Antibody Fv variants against rice protein Os08g0218700

The site on the uncharacterized rice protein Os08g0218700/LOC_Os08g12160 posed a mixed chemical problem. Its helices and loops placed aromatic rings among charged side chains, so a binder had to cover nonpolar surface while finding partners for groups that prefer water. All structures and binding effects described here were computed predictions, not experimental findings.

Target sequence: AKEEKPVVVLPPAAAPGEAPSADAAAFVRSCCDTALQADRDGSSFCYYHLLPYAAFFEGNQVKVAEVAATILSTNLWVYVDQLRKVQGGAGKGDPNLNACVDDFSVAAGENITREALQSLGRLAAAGNGKRSKEDLENAQKWIKGVEKPYNGGIGKASGCEIGYLFTYSDDLPAQKTLGYTFDTASSLINHIKL

Starting Fv: VH: EVQLVQSGAEVKKPGASVKVSCKASGYTFTDYYIHWVRQAPGQGLEWIGWILPNGGNTYYNEKFQGRATLTADTSTSTAYLELSSLRSEDTAVYYCARHSHIFKEDFDYWGQGTLVTVSS VL: DIVMTQSPDSLAVSLGERATINCKSSKSVLYSEWNKNYLAWYQQKPGQPPKLLIYWASTRESGVPDRFSGSGSGTDFTLTISSLQAEDVAVYYCQQYYKYPTFGQGTKVEIK

Binder residues carry H: or L: for the heavy or light chain, target residues have no prefix, and numbering is sequential along each chain. Each trial began from the best design so far, and mutations were carried forward only where stated.

Trial 1. The L:Tyr55→Thr, L:Trp56→His variant was predicted to show probably weaker binding than the starting design. Framework residue L:Tyr55 had hydrogen-bonded to Arg40, while L:Trp56 in CDR-L2 had bonded to Asp41 and rested against Tyr180. The variant could not be placed reliably. Its shorter side chains may have failed to reach these partners.

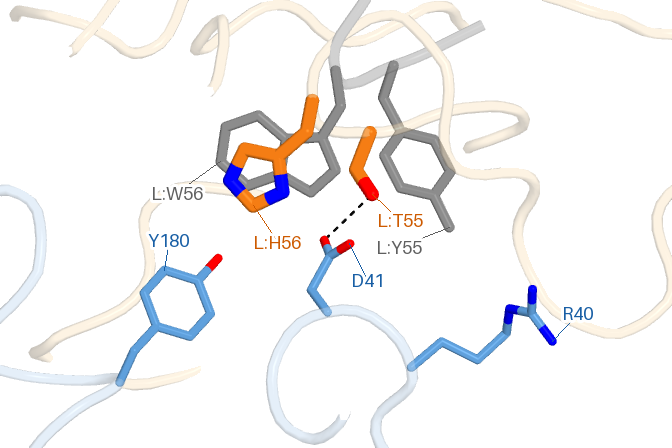
L:Tyr55→Thr and L:Trp56→His with Arg40, Asp41 and Tyr180, showing old side chains in gray, new ones in orange and target residues in blue. Throughout, dashed lines are the polar contacts of just the one model drawn; only those that persist from model to model count as bonds in the text.

Trial 2. Carrying H:Trp50→Ile and H:Gly55→His in CDR-H2, the binder was predicted to bind much like the starting design. H:Trp50 had covered Gly163, whereas isoleucine met Phe166. Histidine added a hydrogen bond to the Gly152 backbone where glycine had made no lasting contact. The pose shifted and H:Tyr33 lost its bond to Glu161, so gains and losses may have cancelled.

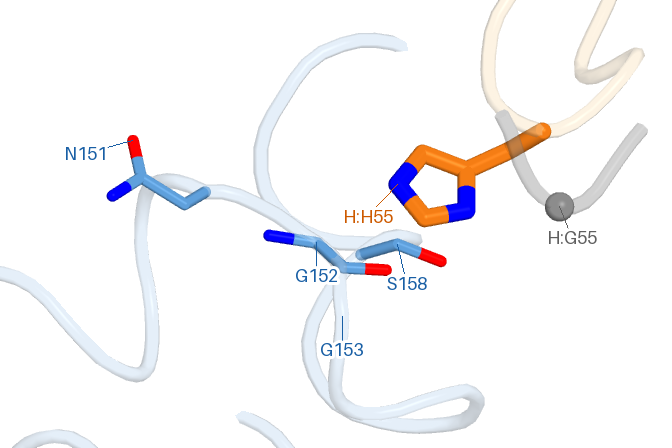
H:Gly55→His with Asn151, Gly152, Gly153 and Ser158.

Trial 3. The binder with H:Gly55→Ala and L:Glu33→Ser was expected to bind less avidly than the starting design. H:Gly55 had lacked a steady partner, and L:Glu33 in CDR-L1 had only grazed Tyr48 and His49. No dependable pose emerged, and those sparse contacts did not explain the loss.

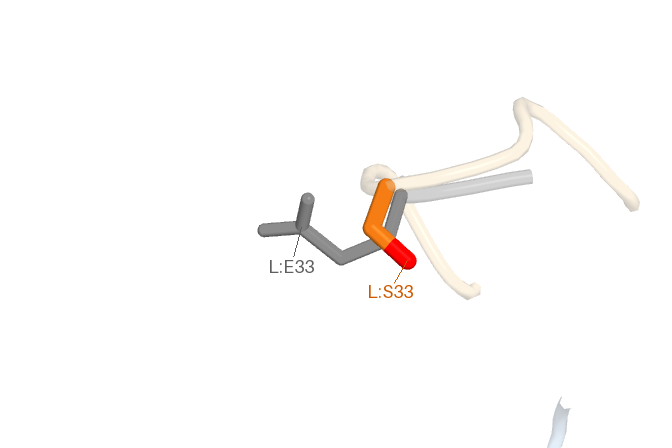
L:Glu33→Ser, with no target residue near enough to draw.

Trial 4. The H:Gly55→Ser, H:Asp106→Tyr variant showed stronger predicted binding than the starting design. Neither original residue had engaged the target steadily. Serine now brushed Glu161, and the CDR-H3 tyrosine brushed Asp41. Removing a carboxylate near Asp41 may have eased repulsion, although neither mutation was tested alone. Both were carried forward.

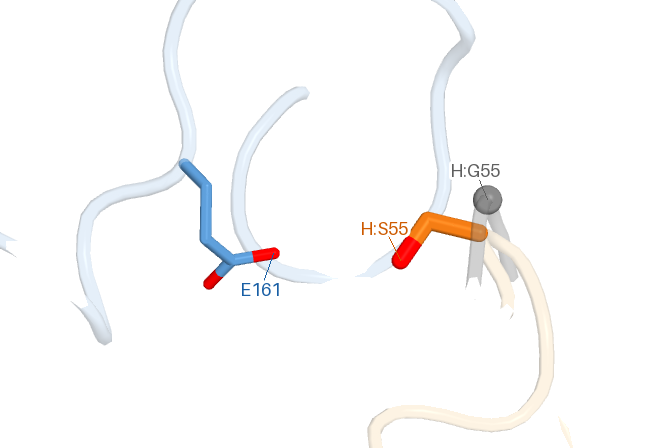
H:Gly55→Ser with Glu161.

Trial 5. Carrying H:Phe103→Ile in CDR-H3, the binder was modelled as binding like the best design so far. Phenylalanine had lain against Tyr150, Ile162, Gln175 and Gly179, while isoleucine met Gly163 and Phe166 in a shifted pose. New hydrogen bonds from H:Asn54 to the Gly152 and Gly153 backbone perhaps offset losses that included the salt bridge from L:Lys99 to Asp170.

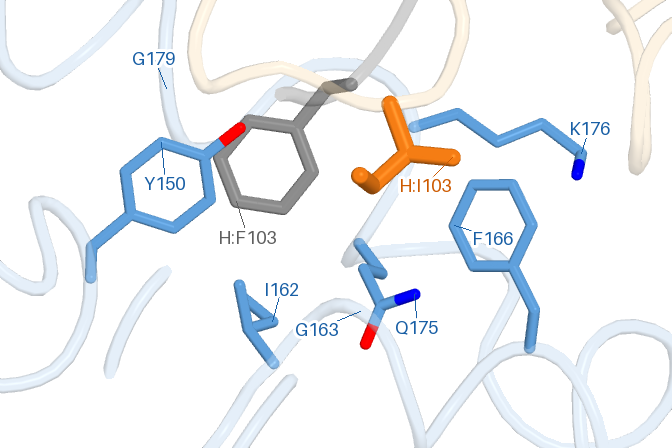
H:Phe103→Ile with Tyr150, Ile162, Gly163, Phe166, Gln175 and Gly179.

Trial 6. The binder with H:Leu52→Asn and L:Trp34→Ser was expected to bind about as avidly as the best design so far. In CDR-H2, leucine had hardly reached Glu161, but asparagine hydrogen-bonded to it and to the Gly155 backbone. In CDR-L1, serine gave up the tryptophan's packing against Tyr48, His49 and Thr177, merely skimming Phe45 and Thr177. A polar gain plausibly balanced a packing loss.

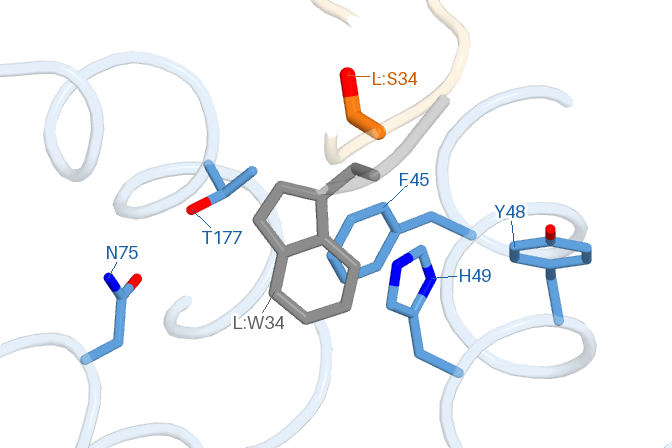
L:Trp34→Ser with Phe45, Tyr48, His49 and Thr177.

Trial 7. The H:Asn57→Asp variant showed far weaker predicted binding than the best design so far. This CDR-H2 asparagine had hydrogen-bonded to Glu161 and leaned on Tyr164, and no reliable pose was found for its replacement. Aspartate is nearly the same size but trades a hydrogen-bond donor for a negative charge, so repulsion from Glu161 was the likely cause.

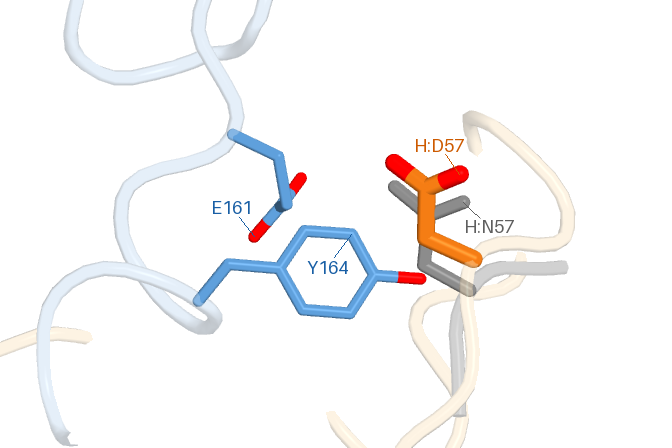
H:Asn57→Asp with Glu161 and Tyr164.

Trial 8. Carrying H:Tyr106→Asp and L:Glu61→Val, the binder was predicted to bind far worse than the best design so far. The tyrosine had lightly touched Asp41, and the CDR-L2 glutamate Arg40. The variant's placement was uncertain. Restoring an acid near Asp41 and removing one near Arg40 could both have hurt, but their effects were not separated.

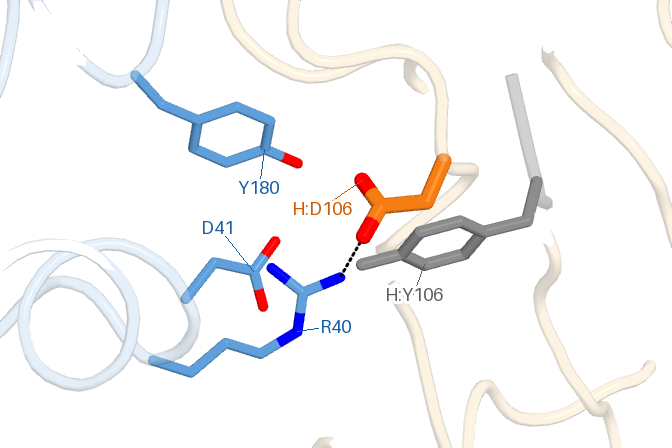
H:Tyr106→Asp with Arg40, Asp41 and Tyr180.

Trial 9. The binder with H:Leu52→Asn and H:Lys104→Val was expected to bind more avidly than the best design so far. Asparagine again turned a glancing contact with Glu161 into a hydrogen bond. In CDR-H3, valine packed against Tyr180 as lysine had, and H:His101 gained contacts with Tyr180 and Asp39. An amide beside the acid and a nonpolar group beside the ring both seemed suitable, though neither could be credited alone. Both were kept.

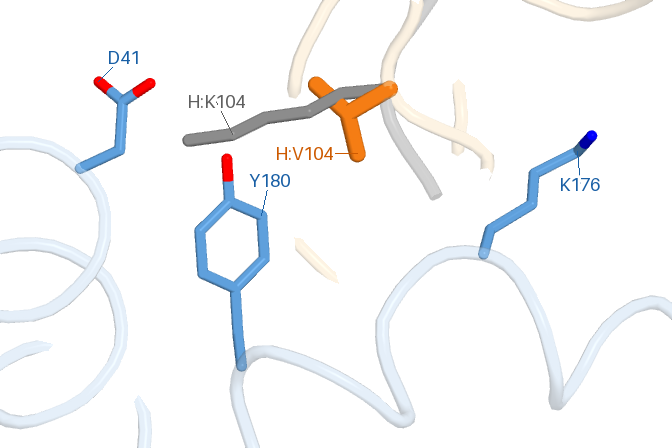
H:Lys104→Val with Asp41, Lys176 and Tyr180.

Trial 10. The L:Trp34→Ile variant showed weaker computed binding than the best design so far. Tryptophan had spanned Phe45, Tyr48, His49, Thr177 and Tyr180, of which isoleucine retained only Thr177. The patch apparently needed a broad ring as well as nonpolar character, which fitted the packing loss inferred for serine in trial 6.

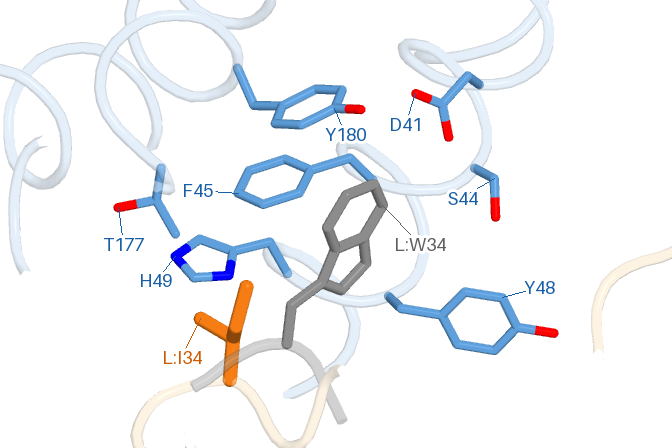
L:Trp34→Ile with Phe45, Tyr48, His49, Thr177 and Tyr180.

Trial 11. Carrying H:Glu105→Trp in CDR-H3, the binder was predicted to bind better than the best design so far. Glutamate had rested on Phe166, and tryptophan covered both Phe166 and Gly163. The indole probably used the space above the glycine while avoiding the cost of stripping water from a charge. The mutation was kept.

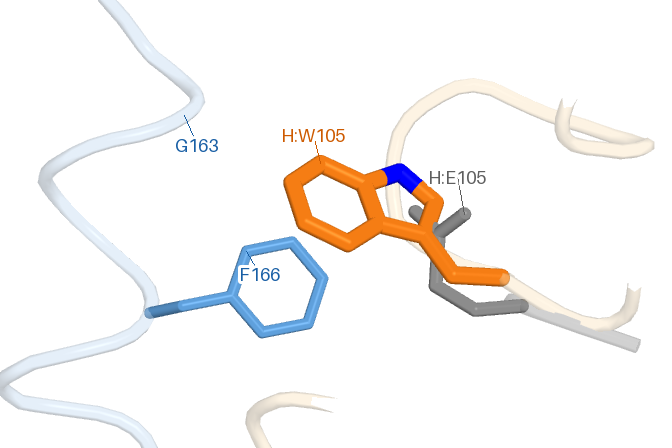
H:Glu105→Trp with Gly163 and Phe166.

Trial 12. The binder with L:Asn35→Val was expected to bind about as avidly as the best design so far. Both side chains at this CDR-L1 position only grazed Tyr48, suggesting an edge position where polarity mattered little.

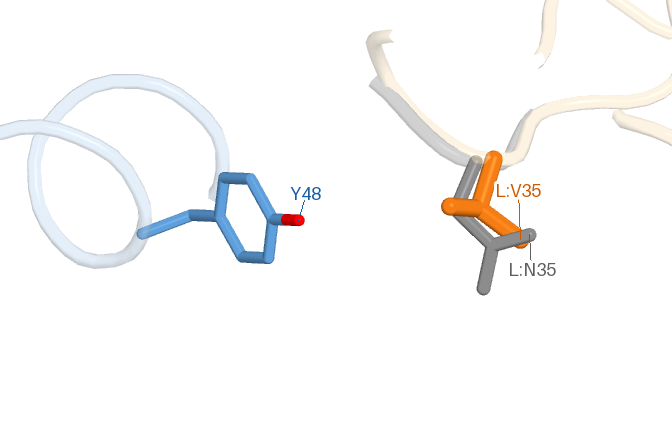
L:Asn35→Val with Tyr48.

Trial 13. The H:Trp50→Ser variant showed weaker predicted binding than the best design so far. Tryptophan had lain across Glu161, Gly163 and Tyr164, whereas serine found no steady partner. H:Asn57 and H:Thr58 also lost contact with Tyr164. Since isoleucine had been tolerated alongside another mutation in trial 2, nonpolar bulk may have mattered more than the indole itself.

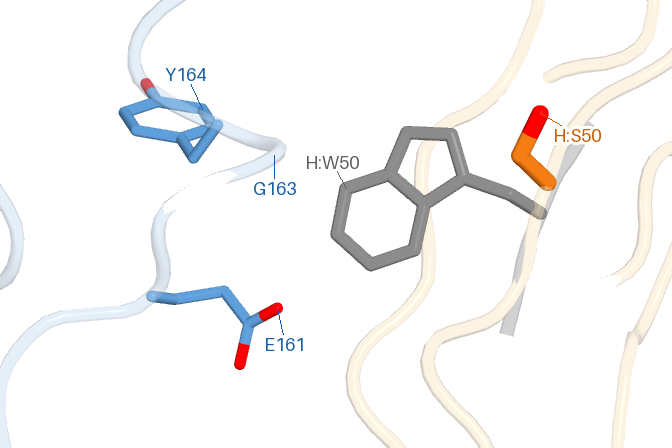
H:Trp50→Ser with Glu161, Gly163 and Tyr164.

Trial 14. Carrying H:Thr30→Ser and H:Tyr33→His in CDR-H1, the binder was modelled as binding like the best design so far. Serine lost only faint contacts with Gly152 and Gly153. Histidine preserved the tyrosine's hydrogen bond to Glu161 and exchanged its Gly163 contacts for packing against Ile162, apparently an even trade.

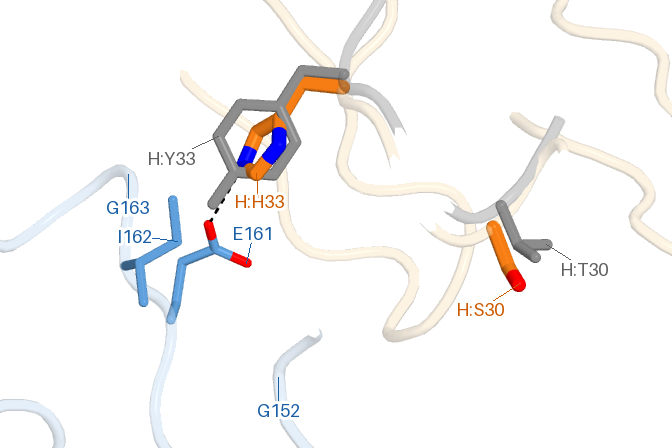
H:Thr30→Ser and H:Tyr33→His with Gly152, Glu161, Ile162 and Gly163.

The best design overall came from trial 11 and combined H:Leu52→Asn, H:Gly55→Ser, H:Lys104→Val, H:Glu105→Trp and H:Asp106→Tyr. It was predicted to bind far better than the starting design, with a confidently modelled interface.

Final Fv: VH: EVQLVQSGAEVKKPGASVKVSCKASGYTFTDYYIHWVRQAPGQGLEWIGWINPNSGNTYYNEKFQGRATLTADTSTSTAYLELSSLRSEDTAVYYCARHSHIFVWYFDYWGQGTLVTVSS VL: DIVMTQSPDSLAVSLGERATINCKSSKSVLYSEWNKNYLAWYQQKPGQPPKLLIYWASTRESGVPDRFSGSGSGTDFTLTISSLQAEDVAVYYCQQYYKYPTFGQGTKVEIK

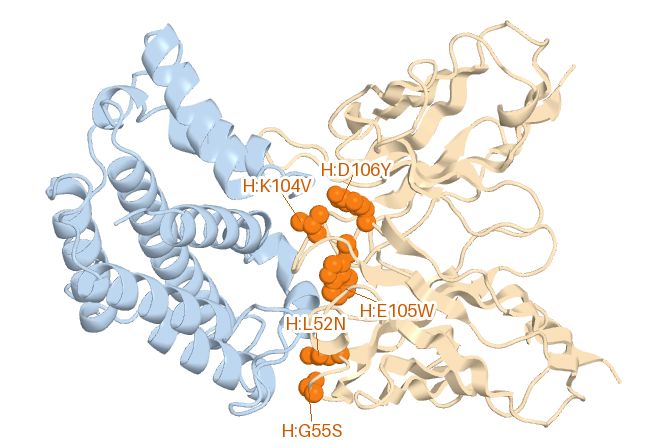
The whole final complex, with the target pale blue, the binder pale orange and side chains that differ from the start as orange spheres.

Against this target, the predictions favored neutral hydrogen-bond donors around Glu161, supplied by H:Tyr33, H:Asn52, H:Ser55 and H:Asn57. They favored large nonpolar side chains on the helices: L:Trp34 across the patch from Phe45 to Tyr180, H:Trp50 over Gly163 and Tyr164, and H:Trp105 over Gly163 and Phe166. The smaller H:Val104 sufficed beside Tyr180. At Arg40 and Asp41, where the evidence came from paired mutations, they favored the aromatic residues H:Tyr106, L:Tyr55 and L:Trp56, with L:Glu61 countering the arginine's charge. They disfavored acids facing Glu161, Phe166 and probably Asp41, a smaller side chain in place of L:Trp34, and a small polar one in place of H:Trp50.